# Fitting a nanobody to a helical surface of an HNH endonuclease

A surface that mixes hydrocarbon, amides and charges poses a matching problem. A binder must cover the nonpolar patches while compensating each buried polar group for the water it loses. The target here, an HNH endonuclease from Paenibacillus (possibly one domain of it), presents such a surface on its helices and adjoining loops. All structures and binding outcomes below are computed predictions, not experimental measurements.

Target sequence: MDPSEDRCECCGRSGVETTIHHLTPKEYGGVKLPTALLCIPCHRHIHHLFTNKQLIDLELTTISALQLNPAMQSFIRWIRKTPPGTIPKSRKSRNVRRRR

Starting nanobody: QVQLVEYGGGSVQAGGYLRLSCVASGSISSIINTGWYRQAPGKERELVASISNGGDTFYADSVKGRFTISRDNAKNTVYLQMNSLKPEDTAVYYCAALSYLRGYRVYWGQGTQVTVSS

Backbone model:
């Protein structure tokens, strides 16, 4: 599998750059446990929604639990509708959210 | 506790169709999302389609336009209509349901084999 042409295991988009996500956070014993390859937006959004402790407490330690989680599904539907070059990172929108 | 049972798997020629059913029982009022996954030999299990309790659907790119997920609330059943089947659709298909009572939990069926021959 070519990492530069990988498929995001969360949103299912192909041709995206992926990063490694430890499904069980390493601080909770996840070093030897499964990982997932996620596009940068999906990986970032997981950590926006959930702390490492919440991932454990809410049993969000498998890709299927993340994929079927309502908050993640809303994001997945959104990111899949936003083709490259349309809007994905309006600096004004992102900066406003960060400052709040 | 949620139990899921898959029906409708089998063998079919390329270009054919199959309809899978996933019947849920137990604490089914807590289910908020149901999906179909598939796993071919030597490959990772992948999400094929899902439908939320509000009716929102998701499809993997590889099945868009060929597969349709639907739900019959009266029968507590989620269907996957698979049309224009290809040999690469050959896999064990699993029903999965996300339940929300205290945190989230995914329940799985035992799987049903789908074989598409060329």
């Amino acid at each position: 599998m070519d990492p530069s042409e990988d498929r995001c295991e969360c949103c299912g988009r192909s041709g995206v750059e992926t990063t490694i996500h430890h499904l069980t956070p390493k601080e909770y014993g996840g070093v030897k446990l499964p990982t997932a390859l996620l596009c940068i937006p999906c990986h970032r959004h997981i950590h926006h929604l959930f702390t490492n402790k919440q991932l454990i407490d809410l049993e969000l330690t498998t890709i299927s639990a993340l994929q079927l989680n309502p908050a993640m599904q809303s994001f997945i539907r959104w990111i899949r509708k936003t083709p490259p070059g349309t809007i994905p990172k309006s600096r004004k929108s992102r900066n406003v959210r960060r400052r709040r | 506790q949620v139990q899921l049972v898959e029906y409708g798997g089998g063998s079919v020629q390329a270009g054919g169709y199959l309809r899978l059913s996933c019947v849920a029982s137990g604490s089914i009022s807590s289910i908020i999302n149901t999906g179909w996954y598939r796993q071919a030999p030597g490959k990772e299990r992948e999400l094929v389609a899902s439908i939320s309790n509000g009716g929102d659907t998701f499809y993997a790119d590889s099945v868009k336009g060929r597969f349709t997920i639907s739900r019959d609330n009266a029968k507590n059943t989620v269907y996957l209509q698979m049309n224009s089947l290809k040999p690469e659709d050959t896999a064990v298909y699993y029903c999965a349901a996300l339940s929300y009572l205290r945190g989230y939990r995914v329940y799985w069926g035992q799987g049903t084999q789908v074989t598409v021959s060329s």

Numbering is sequential along each chain and follows no antibody scheme. Every mutation is in the nanobody.

In the starting model, the nanobody's CDR1 lies against target Leu68 and Pro70, and CDR2 meets target Gln73, Ile76, Arg77 and Arg80. CDR3 runs from target Leu58 and Glu59 to Leu68 and Pro70, while the framework touches target Ser64, Gln67 and Arg80.

## Asp56Thr

Asp56Thr, in CDR2, ranks far lower than the starting design. The aspartate rests against target Arg77 in a salt bridge, whereas the mutant has no reliable binding pose. Threonine is neutral and branches next to the backbone, so either charge or shape could be responsible.

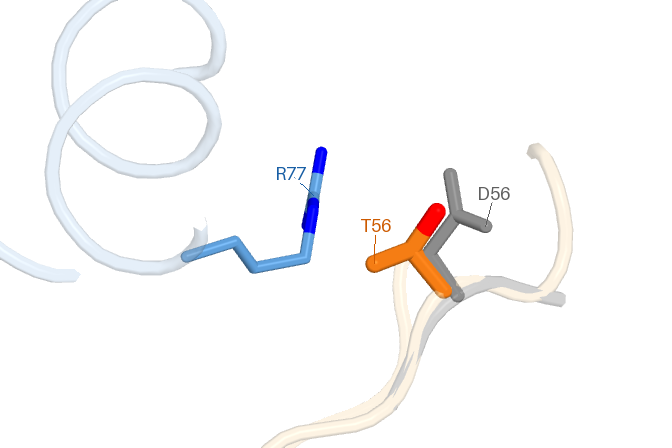
Asp56Thr overlaid on the earlier pose near target Arg77, with the old side chain gray, the new one orange and target residues blue. Dashes in these pictures mark polar contacts in a single prediction; only those that persist from model to model count as bonds in the text.

## Ser50Asp and Tyr104His

Predicted affinity falls sharply with Ser50Asp and Tyr104His, and no convincing complex forms. CDR2's Ser50 originally hydrogen-bonds to target Gln73. CDR3's Tyr104 shares a backbone hydrogen bond with target Leu58 and contacts target Leu60, Asn69 and Pro70. Aspartate is costly to bury and histidine covers less surface than tyrosine, but their effects cannot be separated here.

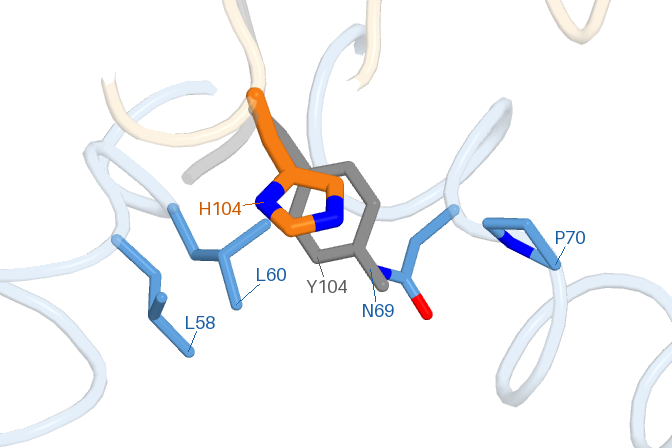
Tyr104His overlaid on the earlier pose, with target Leu58, Leu60, Asn69 and Pro70.

## Asp56Glu and Ala96Phe

The combination of Asp56Glu and Ala96Phe is strongly disfavored by the calculation. Glutamate retains the charge that pairs with target Arg77 but extends it by one carbon. Phenylalanine adds a ring in CDR3, where alanine only grazes target Leu68. The mutant's placement is uncertain, and either mutation could be the cause.

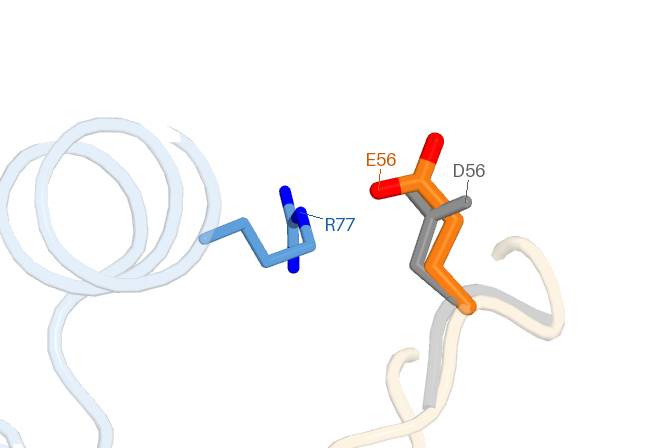
Asp56Glu overlaid on the earlier pose, beside target Arg77.

## Asp56Asn

Asp56Asn is far inferior by the score, again without a dependable pose. Asparagine is nearly the same shape as aspartate but cannot form the salt bridge to target Arg77. This closer comparison suggests that the carboxylate itself matters in the starting design.

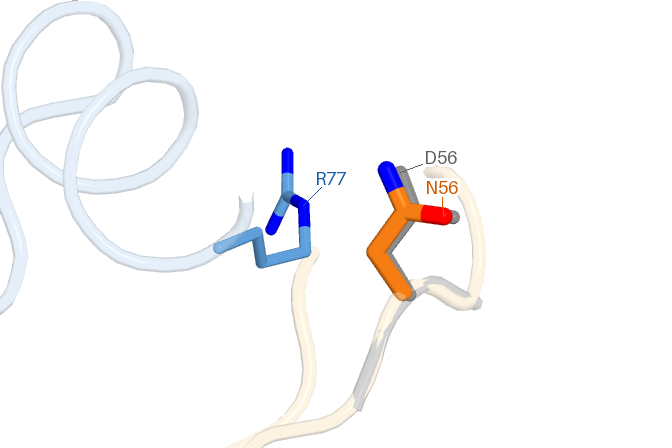
Asp56Asn next to target Arg77, superimposed on the earlier pose.

## Phe58Leu

Computed binding goes up with Phe58Leu, in CDR2, and this mutant becomes the best design so far. Phenylalanine contacts target Ile76 and Arg80, while leucine keeps only the nonpolar contact with Ile76. The backbone of nanobody Thr57 gains a hydrogen bond to target Arg77, and nanobody Asn33 loses one to target Gln73. The smaller side chain may let CDR2 settle more comfortably against the helix.

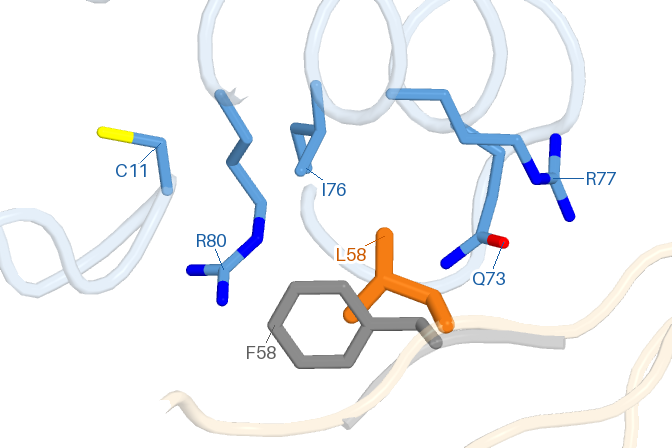
Phe58Leu with target Cys11, Gln73, Ile76, Arg77 and Arg80.

## Asp56Thr after Phe58Leu

Asp56Thr ranks far below the best design so far, which now carries Phe58Leu. In that design, Asp56 lies against target Arg77 and hydrogen-bonds to it through its backbone, with no steady salt bridge. Threonine could in principle make the same backbone bond, yet the mutant finds no secure pose. Aspartate may therefore also contribute through loop shape or longer-range attraction.

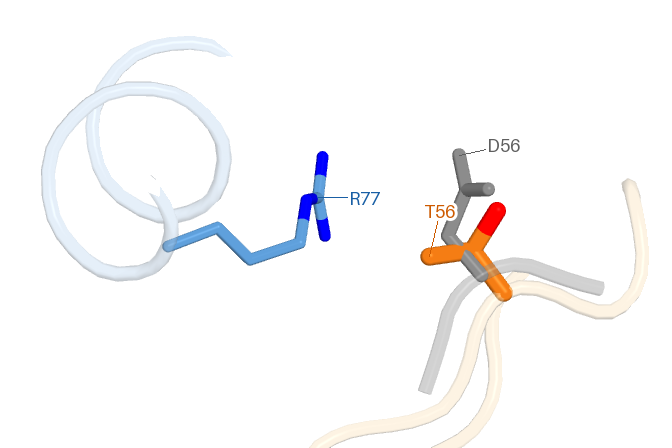
Asp56Thr beside target Arg77.

## Asn53Ser and Asp56Thr

Together, Asn53Ser and Asp56Thr lower predicted affinity greatly. Asn53, in CDR2, makes no lasting target contact, and shortening it does not restore a reliable pose. Replacing Asp56 beside target Arg77 is already enough for such a drop, so little can be learned about the serine.

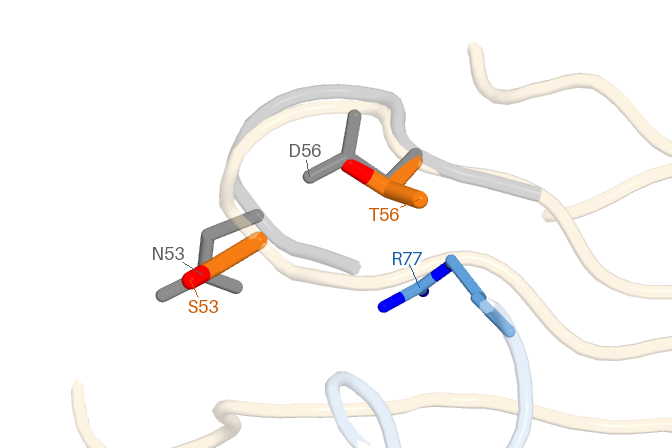
Asp56Thr and Asn53Ser overlaid on the earlier pose, with target Arg77.

## Asn33Asp and Leu98Val

The calculation heavily disfavors Asn33Asp with Leu98Val and cannot place the mutant with confidence. Both original residues touch target Leu68, and CDR1's Asn33 also hydrogen-bonds to its backbone and contacts target Gln73. Aspartate lacks the amide's hydrogen-bond donor, while valine shortens CDR3's nonpolar reach. Either could explain the loss.

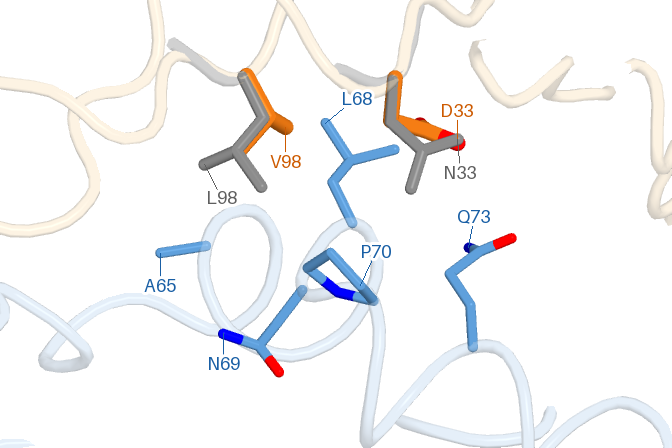
Asn33Asp and Leu98Val overlaid on the earlier pose, with target Ala65, Leu68, Asn69, Pro70 and Gln73.

## Leu98Trp and Tyr104Thr

With Leu98Trp and Tyr104Thr, computed binding goes down steeply and no trustworthy pose emerges. Tryptophan may crowd target Leu68, where leucine fits. Threonine removes the ring from a residue that lies against target Leu58 and shares a backbone hydrogen bond with it. The result cannot be assigned to either mutation alone.

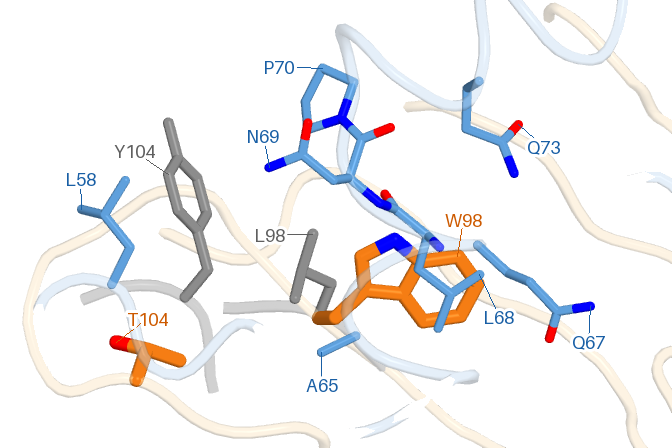
Tyr104Thr and Leu98Trp overlaid on the earlier pose, with target Leu58, Ala65, Gln67, Leu68, Asn69, Pro70 and Gln73.

## Gly54Asp and Gly103Lys

Predicted affinity rises sharply with Gly54Asp and Gly103Lys, and both are carried forward in the best design so far. Position 54, in CDR2, has no steady target contact before or after. In CDR3, Gly103 only brushes target Leu58, whereas lysine lies along target Leu58 and Glu59 and forms a salt bridge with the glutamate. Nanobody Tyr104 gains a hydrogen bond to target Asn69, while nanobody Val106 loses contact with target Leu68.

Lysine offers both a hydrocarbon stem and a positive tip, which suits a leucine next to an acid. It is the more visible explanation, but neither mutation is tested alone.

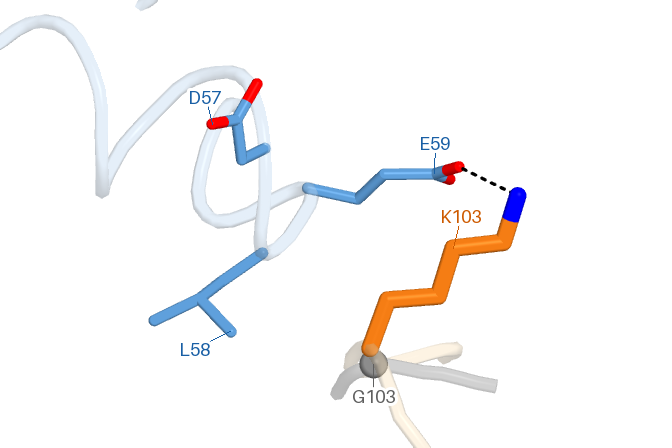
Gly103Lys with target Asp57, Leu58 and Glu59.

## Tyr100Phe

Tyr100Phe, in CDR3, ranks about level with the best design so far and is not kept. Either ring makes only glancing contact with target Leu58, so the hydroxyl appears to contribute little.

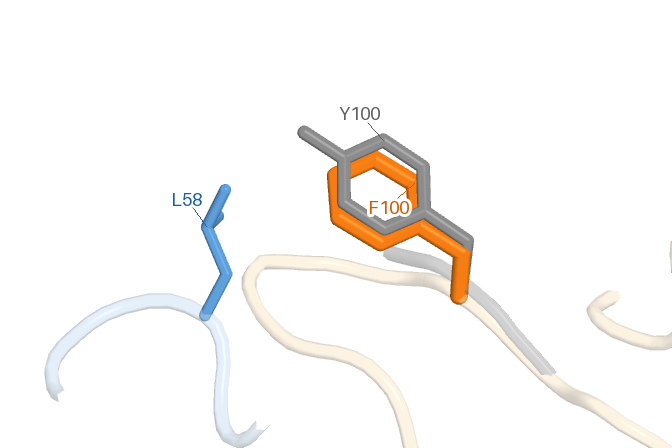
Tyr100Phe near target Leu58.

## Leu98Thr

By the score, Leu98Thr is markedly inferior. Leucine sits against target Leu68, which the shorter, polar threonine scarcely reaches. Nanobody Thr57 also loses its backbone hydrogen bond to target Arg77. New contacts from nanobody Asp56 and Leu58 to Arg77, and from Tyr104 to target Pro70, do not compensate. Taken with the valine and tryptophan mutants, this suggests a need for a nonpolar side chain of about leucine's size.

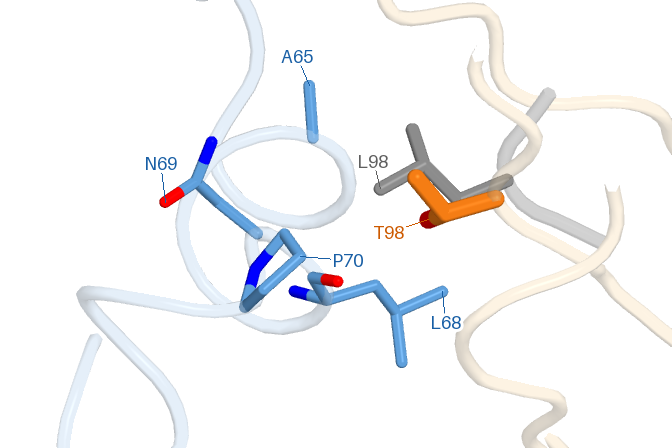
Leu98Thr with target Ala65, Leu68, Asn69 and Pro70.

## Lys103Tyr

Lys103Tyr leaves predicted affinity essentially unchanged, so lysine stays. Tyrosine still covers target Leu58 and Glu59 but gives up the salt bridge, and nanobody Lys64 comes near the similarly charged target Arg80. The salt bridge thus seems dispensable when another large side chain covers this patch.

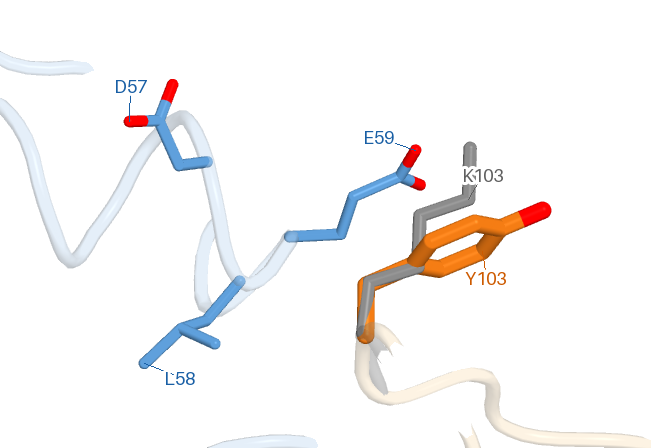
Lys103Tyr with target Asp57, Leu58 and Glu59.

## Ile32Ser

The calculation is nearly indifferent to Ile32Ser, in CDR1, and isoleucine is retained. Serine gives up most of the contact with target Pro70. At target Arg77, nanobody Asp56 gains a contact as Thr57 loses its backbone hydrogen bond. Covering the proline from this position appears to matter little.

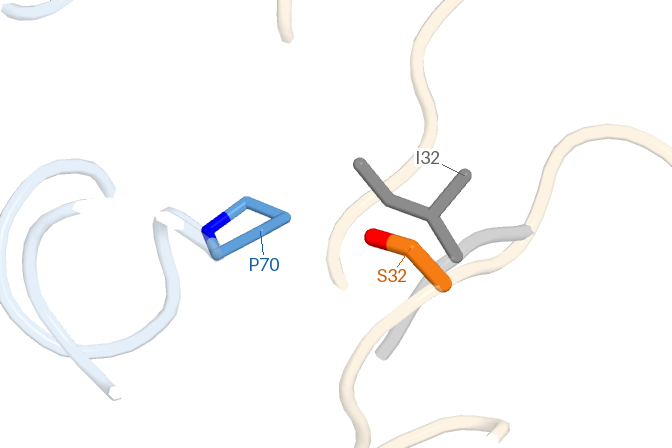
Ile32Ser beside target Pro70.

## Ser50Gln

Ser50Gln ranks much lower than the best design so far. Glutamine trades serine's hydrogen bond to target Gln73 for one to the backbone of target Gln67, and presses against target Leu68 and Gln73. Nanobody Asp56 gains a backbone hydrogen bond to Gln73, and Val106 regains contact with Leu68. These added contacts do not explain the drop. Possibly the space suits only a small, neutral residue, which would also fit the earlier aspartate mutant.

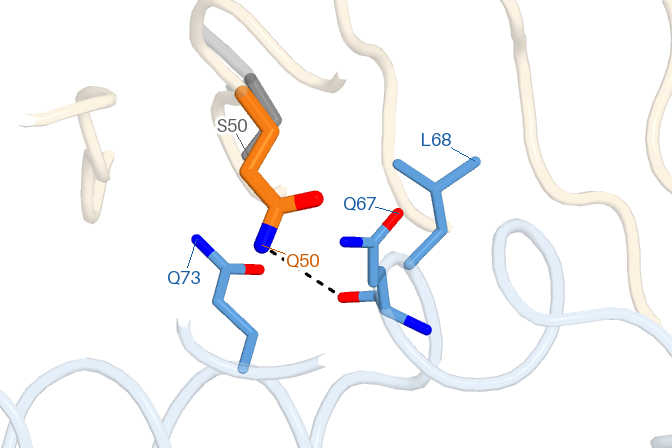
Ser50Gln with target Gln67, Leu68 and Gln73.

## Thr57Gln and Ala96Phe

Computed binding goes down substantially with Thr57Gln and Ala96Phe. In CDR2, Thr57's backbone hydrogen bond to target Arg77 gives way to a marginal contact, although nanobody Asp56 now touches the arginine. Phenylalanine makes fuller contact with target Leu68 than alanine does. The lost bond is a doubtful explanation, since Ile32Ser loses it without penalty. Both mutants containing Phe96 fare poorly, hinting at crowding, but neither isolates it.

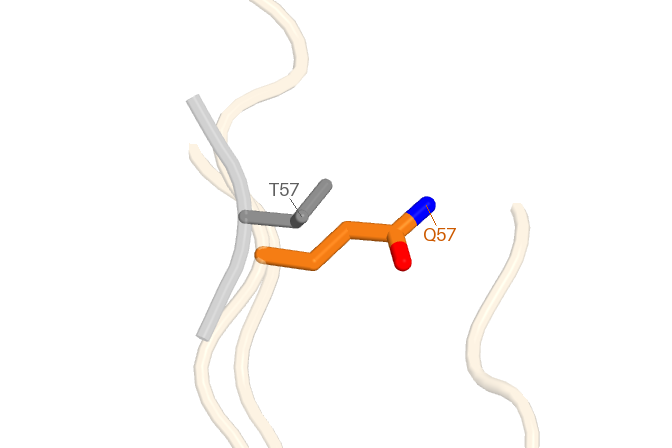
Thr57Gln, with no target residue close enough to be drawn.

## The resulting design

The best design overall carries Gly54Asp, Phe58Leu and Gly103Lys. It ranks far higher than the starting nanobody, and its interface is predicted with confidence.

Final nanobody: QVQLVEYGGGSVQAGGYLRLSCVASGSISSIINTGWYRQAPGKERELVASISNDGDTLYADSVKGRFTISRDNAKNTVYLQMNSLKPEDTAVYYCAALSYLRKYRVYWGQGTQVTVSS

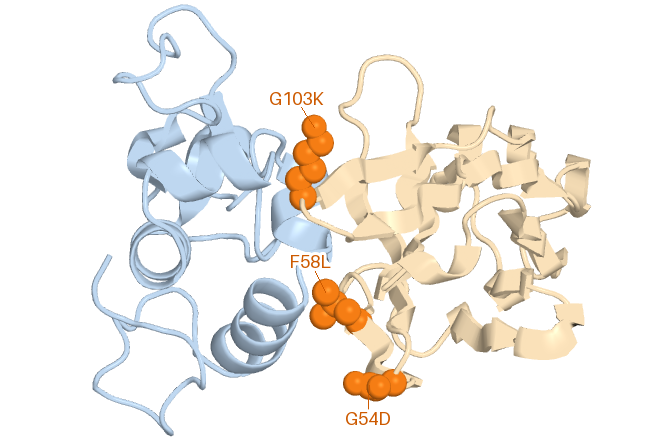
The whole final complex, with the target pale blue, the nanobody pale orange and side chains that differ from the start as orange spheres.

## What this target wants from a binder

Around target Leu68 and Gln73, the predictions favor closely fitted side chains. Nanobody Leu98 supplies nonpolar contact, Asn33 hydrogen-bonds to the backbone of Leu68, and the small Ser50 bonds to Gln73. Nearby, nanobody Tyr37, Leu47, Val106 and Trp108 cover target Ser64, Ala65 and Gln67, though none is tested by mutation.

Along target Ile76, Arg77 and Arg80, the predictions favor leucine over phenylalanine at nanobody position 58, flanked by backbone hydrogen bonds from Thr57 and Tyr59, with Asp61 pairing with Arg80. They also favor keeping Asp56, although it has no steady contact in the final model.

At target Leu58 and Glu59, lysine and tyrosine serve about equally at nanobody position 103, in designs that also carry Asp54. Neighboring Tyr104 provides a backbone hydrogen bond and a ring against the target's leucines. Nanobody positions 32 and 100 tolerate the mutations tried.

The calculation disfavors neutral replacements for Asp56, a short polar residue at 98 and a longer side chain at 50. Less certainly, it argues against charge at 33, bulk at 96 and a smaller residue at 104. Extra contacts alone do not ensure higher predicted affinity on this surface.